A binder for this site has to cover hydrophobic side chains while accommodating the acidic and basic groups beside them, on a surface that is part helix and part loop. The target is the UPF0223 protein H1Z91_10450 from Bacillota, and the binder is a 116-residue nanobody.

Target sequence: MQEYQYPLDLDWTTDEMVIVMKMWEDLERANEKGINNEAFLKTYQQFKTVVKSIGEEKRLGREFEKASGYSLYRTVQQAKKNPNKNLRMNG

Starting nanobody: QLQLVESGGGLVQAGGSMRLSCAASGSESSLMSGWHRQAPGKQRELVAAIIRRSTLYDDSVKGRFTISRDNTKNTVYLQMNSLKVEDTAVYYCARLLDVGDEWDYWGQGTQVTVSS

In silico complex, binder last:
């Protein structure tokens, strides 16, 4: 079984790495078992403090989607539509 | 309260293999486990980490090193294959128990020396 890897940057501090990994975990959760939309969007805002450029965010999101099948962009858009509800992208 | 006990380091020829172990005493669960290394005169670097079921690797070790976990023994492993002289370093295991700025616990380090 081939595991996919989280995108990792050597220049990130431990705190930044945890913030980014939390983004990938919550993206998985949103696409698998579901997650509260407000909590997901809080994680996304923290992620943007580390990954500040839109271009870098898109590249990392595409890299993760290629590996996992989960789209950061579409998941964020869905979470924004109904911020007071739980998000589950597959249902 | 958590103590990390490293084992498995030593001297190995280039191209060889070695497995490091990091056993934790105590009942604390970890958010993330990682292996770092520090070569002489260099900064300490994260080489592998495991969070839940996902693994992360530095590009310099990808395909050669494998991090794994045995939850029944509360032990994290680093399998190192195709070792190179530049892998020579002190290897440290670390645990992050909760979201925070820095790793919460560190092992004492184990020397890995790769000879030509």
């Amino acid at each position: 079984m081939q595991e996919y890897q989280y995108p990792l940057d050597l220049d990130w501090t431990t705190d930044e790495m945890v913030i980014v990994m939390k983004m990938w975990e919550d993206l998985e959760r949103a696409n698998e078992k579901g997650i509260n939309n407000e909590a997901f969007l809080k994680t996304y805002q923290q992620f943007k403090t580390v990954v500040k450029s839109i271009g870098e965010e898109k590249r990392l999101g595409r890299e993760f989607e290629k590996a996992s099948g989960y789209s950061l962009y579409r998941t964020v858009q869905q979470a924004k539509k109904n911020p007071n509800k739980n998000l589950r992208m597959n249902g | 309260q958590l103590q990390l006990v490293e084992s498995g380091g030593g001297l190995v020829q280039a191209g060889g293999s070695m497995r490091l172990s990091c056993a934790a005493s105590g009942s604390e669960s970890s958010l993330m486990s990682g292996w770092h290394r520090q070569a002489p005169g260099k900064q300490r670097e994260l080489v592998a980490a495991i969070i839940r079921r996902s693994t992360l690797y530095d590009d310099s070790v990808k395909g050669r090193f494998t991090i794994s976990r045995d939850n029944t023994k509360n032990t994290v492993y680093l399998q190192m294959n195709s070792l190179k002289v530049e892998d020579t370093a002190v290897y440290y295991c670390a645990r992050l128990l909760d979201v925070g700025d820095e790793w919460d616990y560190w092992g004492q380090g184990t020397q890995v020396t790769v000879s030509s």

All structures and outcomes here are computed, and none has been checked at the bench. Numbering is sequential along each chain rather than by an antibody scheme. Each step mutates the working design, meaning the best nanobody so far.

Step 1 is L56A in CDR2. The starting nanobody cannot be placed reliably on the target, so its Leu56 has no assignable partners. With L56A, the binder is predicted to hold the target far more firmly. It now docks with Ala56 against the target's Leu8 and Leu10, which suggests that leucine was too bulky to fit there. L56A is carried forward.

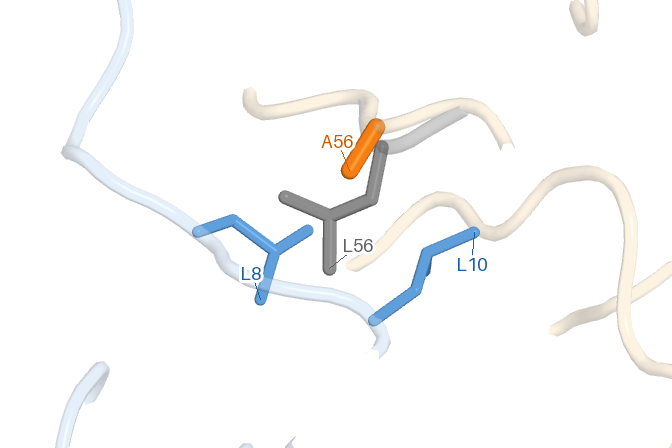
L56A by target Leu8 and Leu10, with the old binder overlaid on the new pose (old side chain gray, new one orange, target residues blue). Here and below, any dashes link polar atoms that lie close in one sampled model; the text follows the consensus of the predictions, so the two can differ.

Step 2 pairs I51L with Y57Q in CDR2. Ile51 rests on the target's Leu8, Val18 and Met21, while Tyr57 grazes its Leu10. Swapped into the working design, the pair impairs predicted binding. Leu51 keeps only target Met21, Gln57 hydrogen-bonds to target Gln5, and binder Leu96 leaves target Thr14. Lost packing may outweigh the new bond, and the pair is dropped.

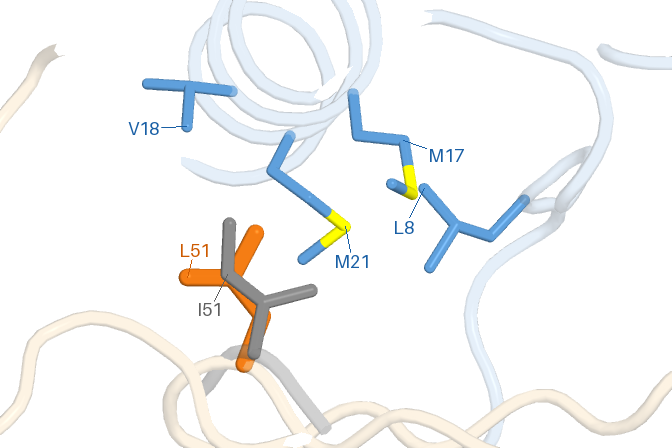
I51L among target Leu8, Met17, Val18 and Met21.

Step 3 combines R52G, S54I and A56G in CDR2. Arg52 lies on target Met21 and forms a salt bridge with target Glu25. Ser54 touches target Tyr6 and hydrogen-bonds to its backbone, and Ala56 sits on the two target leucines. This variant is predicted to bind more weakly than the working design. Ile54 reaches the target's Tyr6, Met21 and Trp24, but the glycines make little contact, and hydrogen bonds to target Gln5 and Thr14 disappear. The glycines may also loosen the loop, though the three effects cannot be separated.

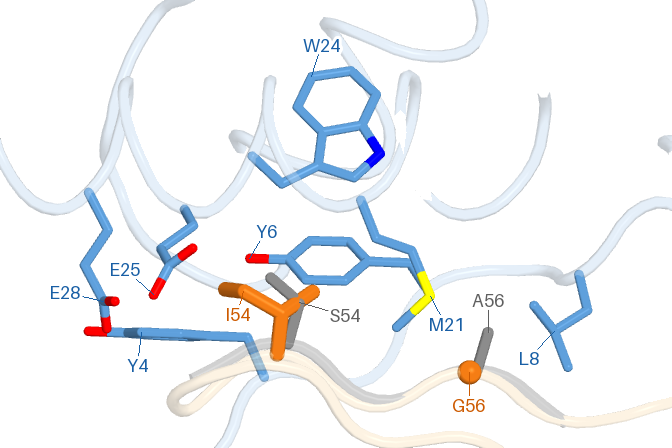
S54I and A56G near target Tyr6, Leu8, Met21 and Trp24, with the old binder overlaid on the new pose.

Step 4 is T55A, at a CDR2 threonine that hydrogen-bonds to target Gln5. In the model, the variant performs worse than the working design. Ala55 only brushes target Tyr6, and binder Arg53 loses contact with that residue. The likely cost is a polar contact removed without an adequate replacement in this pose.

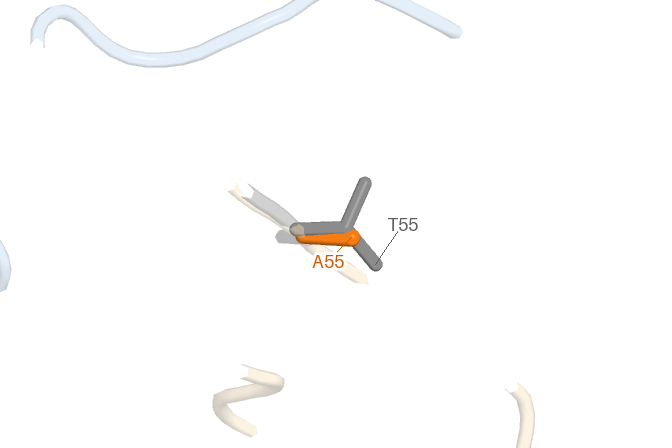
T55A with the old binder overlaid on the new pose, and no target residue near enough to draw.

Step 5 brings L31H in CDR1 together with T55S and Y57R. Leu31 and Tyr57 lightly touch target Val18 and Leu10, respectively, and Thr55 bonds to target Gln5. With these mutations, the binder is expected to hold the target far less firmly. No reliable pose remains, so the contacts cannot tell us which mutation is responsible.

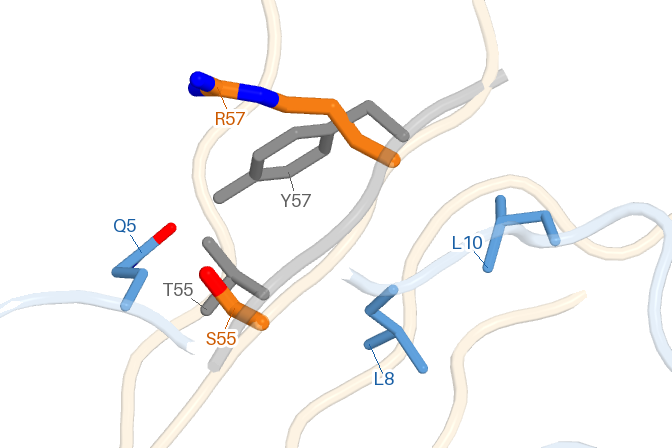
T55S and Y57R by target Gln5, Leu8 and Leu10, with the variant overlaid on the earlier pose.

Step 6 is L96A in CDR3, where the leucine leans on target Thr14. Introduced into the working design, it severely impairs modelled binding. The nanobody no longer docks convincingly, probably because alanine is too short to supply the same packing or support for CDR3.

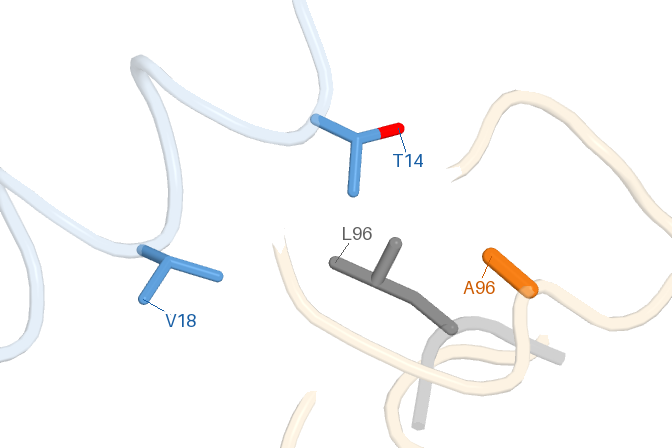
L96A beside target Thr14 and Val18.

Step 7 is M32Y in CDR1, where the methionine contacts target Thr14 and Met17. The variant is expected to show much weaker binding than the working design. Its placement becomes uncertain, and a rigid aromatic ring may simply not fit where a flexible methionine does.

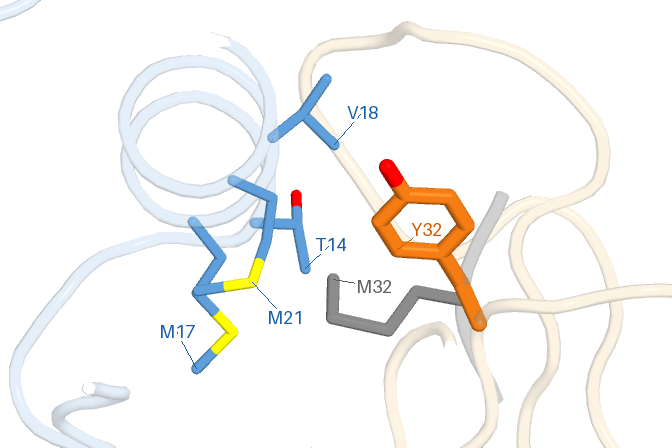
M32Y facing target Thr14, Met17, Val18 and Met21.

Step 8 is W103I, at a CDR3 tryptophan that also lies against target Thr14. The variant is computed to perform far worse than the working design. It has no dependable pose, plausibly because isoleucine cannot replace the broad face of the indole.

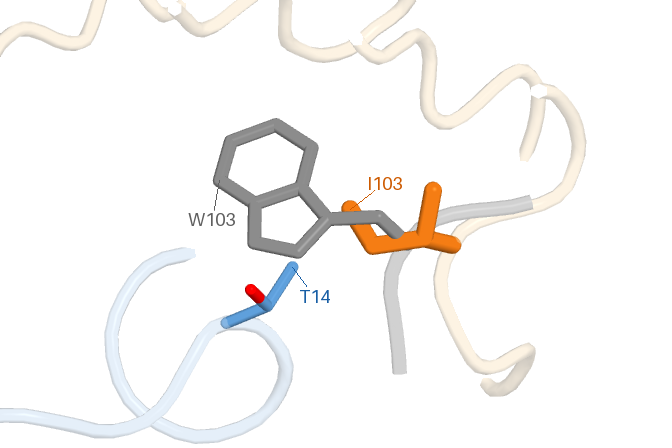
W103I next to target Thr14.

Step 9 couples S54L with G100T in CDR3. Ser54 bonds to the backbone of target Tyr6, and the Gly100 backbone bonds to target Thr14 and Asp15. With both mutations, the predicted hold on the target is far weaker. Thr100 keeps those bonds, while Leu54 gives up the serine's bond and packs against the target's Tyr6, Met21 and Trp24. Binder Ile51 loses target Leu8. These contacts hardly explain so large a drop, though strain from replacing a loop glycine is possible.

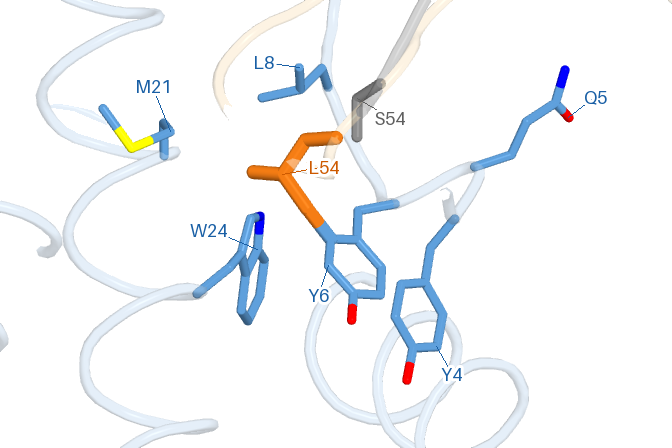
S54L near target Tyr6, Leu8, Met21 and Trp24.

Step 10 is E102R in CDR3, where the glutamate's backbone bonds to target Thr14. Placed in the working design, the charge reversal impairs predicted binding. Arg102 keeps the bond and binder Ser54 gains contact with target Met21, so the contacts leave the loss unexplained. The working design still carries only L56A.

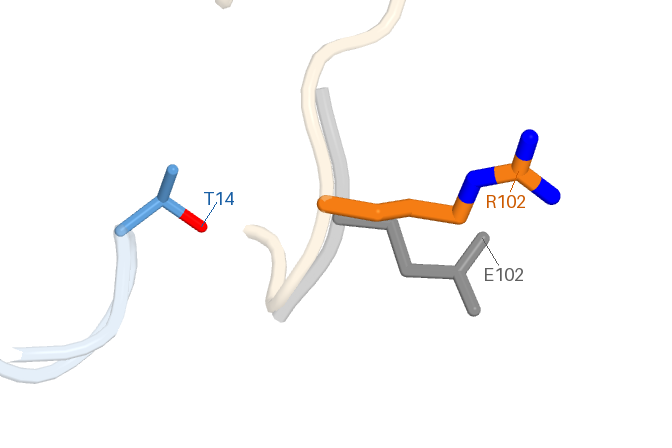
E102R beside target Thr14.

Step 11 combines I51L, S54I and T55A. Ile51 contacts target Leu8, Val18 and Met21, while Ser54 and Thr55 hydrogen-bond to target Tyr6 and Gln5, respectively. This variant is predicted to bind more strongly than the working design. The pose shifts, leaving Leu51 on target Val18 and Met21 and spreading Ile54 across target Tyr6, Met21, Trp24, Glu25 and Glu28. Ala55 bonds backbone to backbone with target Tyr6, and the binder's framework Leu46 trades target Leu10 for Leu8 and Met17.

Each of these mutations has appeared in a losing variant, T55A on its own, so they seem to depend on one another. Perhaps shedding the two hydroxyls lets CDR2 settle where backbone pairing and hydrophobic packing are compatible. All three are carried forward.

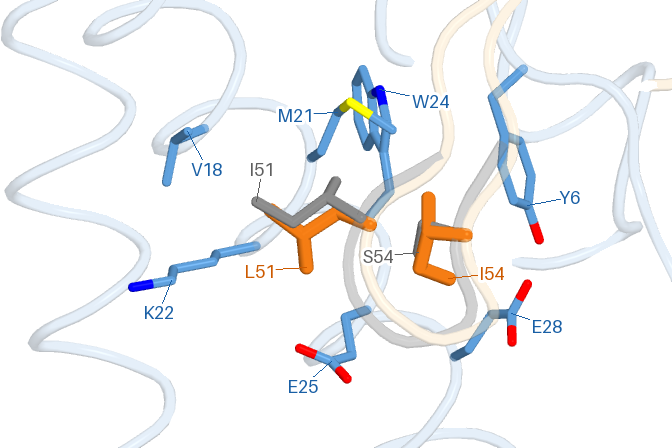
S54I and I51L by target Tyr6, Val18, Met21, Trp24 and Glu28, with the old binder overlaid on the new pose.

Step 12 is Y57W. Tyr57 now lies on target Gln5 and pairs its backbone with target Tyr6 and Leu8. In the model, the variant performs far worse than the working design. Trp57 keeps those contacts and adds target Tyr4, but binder Ala49, Ile54 and Gly63 lose target Met21, Glu28 and Gln5, respectively. The larger ring may push other parts of the interface apart.

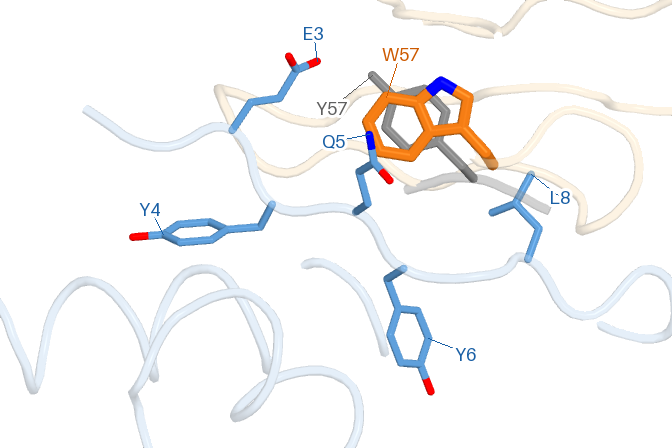
Y57W along target Tyr4, Gln5, Tyr6 and Leu8.

Step 13 joins R52I with D101S and E102L in CDR3. Arg52 forms a salt bridge with target Glu25. Asp101 and Glu102 bond through their backbones to target Thr14, with Asp101 close to the like-charged target Asp15. With this trio, the binder is predicted to hold the target far less firmly. Ile52 still contacts target Glu25 and Ser101 keeps its bond, but Leu102 makes no lasting contact. Binder Ile54 loses target Tyr6 and Met21, and binder Met32 loses target Met17. That lost packing is a likely cause, though no single mutation can be blamed.

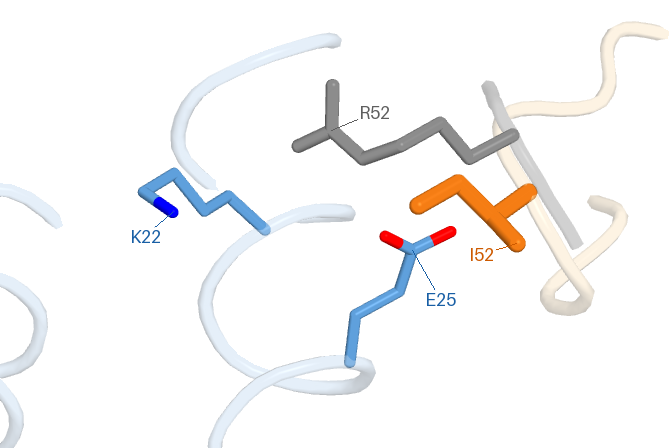
R52I near target Lys22 and Glu25.

Step 14 is R52D, at the same arginine that pairs with target Glu25. Swapped into the working design, it leaves predicted binding about the same and is not adopted. Asp52 stays against that glutamate despite their like charges, while binder Arg53 gains a salt bridge to target Glu32. Either the original bridge contributes little or the new one compensates.

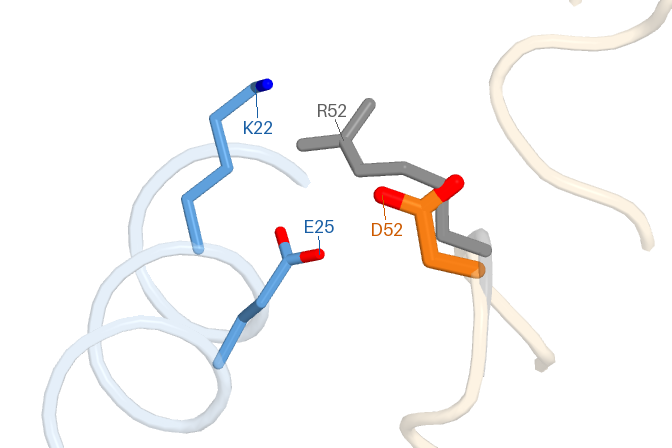
R52D near target Lys22 and Glu25.

Step 15 pairs A55M with G100L. Both original residues bond through their backbones, Ala55 to target Tyr6 and Gly100 to target Thr14 and Asp15. The variant is expected to bind much more weakly than the working design. Leu100 keeps its bonds, but Met55 loses the pairing and merely skims target Glu3 through Tyr6. Binder Ile54, Ala56 and Phe65 also lose contacts. Bulk at 55 may lift CDR2 away, although replacing the glycine could contribute too.

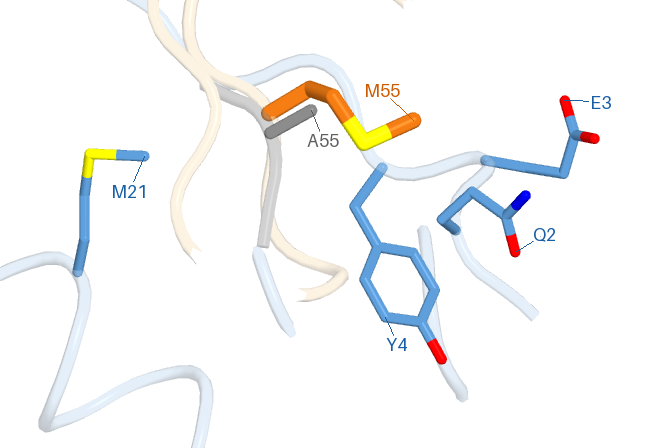
A55M by target Gln2, Glu3, Tyr4 and Met21.

Step 16 is R53I in CDR2, where the arginine rests on target Met1. The variant is computed to perform worse than the working design. Ile53 only grazes target Glu28, which binder Ile54 no longer reaches. A branched side chain here may disturb its neighbour's fit.

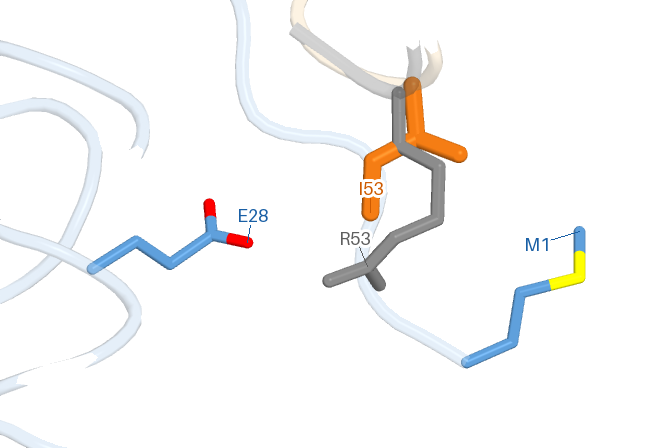
R53I with target Met1 and Glu28.

Step 17 combines R53S and D101S. Arg53 touches target Met1, and Asp101 bonds to target Thr14 while sitting near target Asp15. With the two serines, the binder is expected to hold the target more firmly. Ser53 has no lasting contact, and Ser101 keeps the backbone bond without the charge. Binder Leu96 and Val99 gain packing on target Thr14 and Val18, respectively, although binder Gly100 and Glu102 lose their bonds to that threonine. Relief of repulsion is a plausible reason, but neither mutation is tested alone, and D101S did not rescue step 13. Both are carried forward.

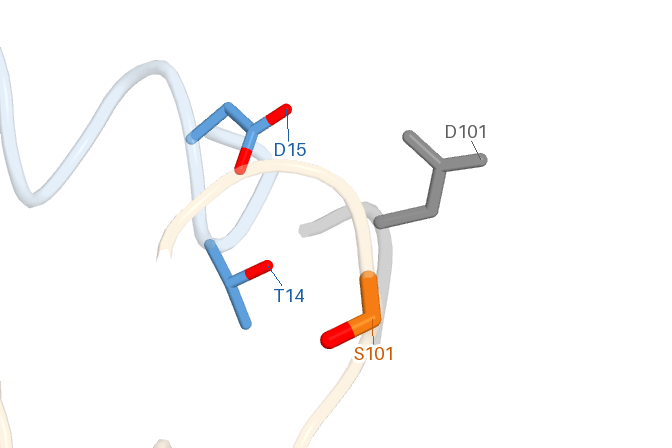
D101S beside target Thr14 and Asp15.

Step 18 is L96S, at the CDR3 leucine lying against target Thr14. Introduced into the working design, it impairs modelled binding. Ser96 scarcely reaches the threonine, binder Ser101 and Trp103 lose it, and binder Val99 leaves target Val18, although binder Glu102 gains a bond to target Thr14. Together with L96A, this suggests that the leucine helps position CDR3.

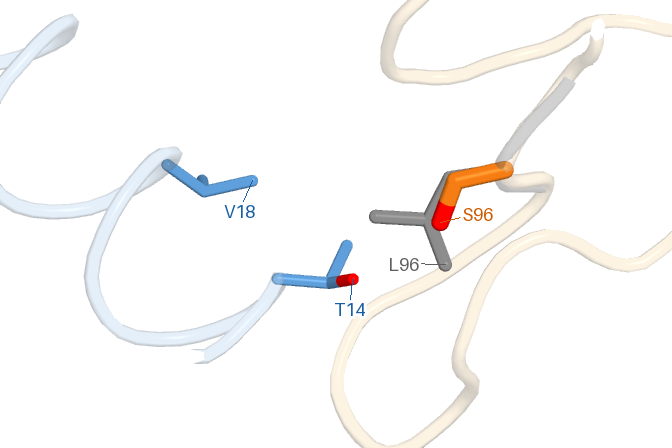
L96S beside target Thr14 and Val18.

The best design overall comes from step 17 and carries I51L, R53S, S54I, T55A, L56A and D101S. It has a confidently modelled interface and is predicted to bind far better than the starting nanobody.

Final sequence: QLQLVESGGGLVQAGGSMRLSCAASGSESSLMSGWHRQAPGKQRELVAAILRSIAAYDDSVKGRFTISRDNTKNTVYLQMNSLKVEDTAVYYCARLLDVGSEWDYWGQGTQVTVSS

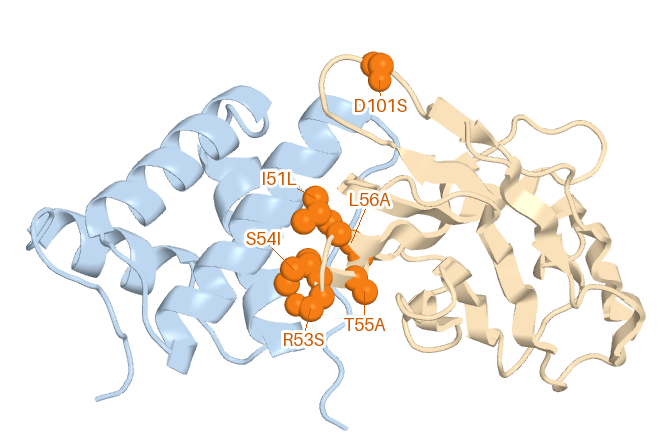
The whole final complex, with the target pale blue, the binder pale orange and side chains that differ from the start as orange spheres.

For this target, the predictions favor a CDR2 that combines hydrophobic packing with backbone pairing. Binder Leu51 and Ile54 cover the patch around target Met21, and their benefit appears only as a set with Ala55. Alanine suits binder positions 55 and 56 in that arrangement, where the backbones of 55 and 57 pair with the target loop at Tyr6 and Leu8. Around target Thr14, Met17 and Val18, the models favor a binder with flexible methionine at 32, leucine at 96 and tryptophan at 103. Small, neutral serines at 53 and 101 are favored as a pair, while the salt bridge from binder Arg52 appears replaceable.

The predictions argue against putting larger rings at binder positions 32 and 57, shrinking 96 or 103, and using isoleucine at 53 or arginine at 102. Glycine is the safer choice at 100, although its replacements were tried only alongside other mutations.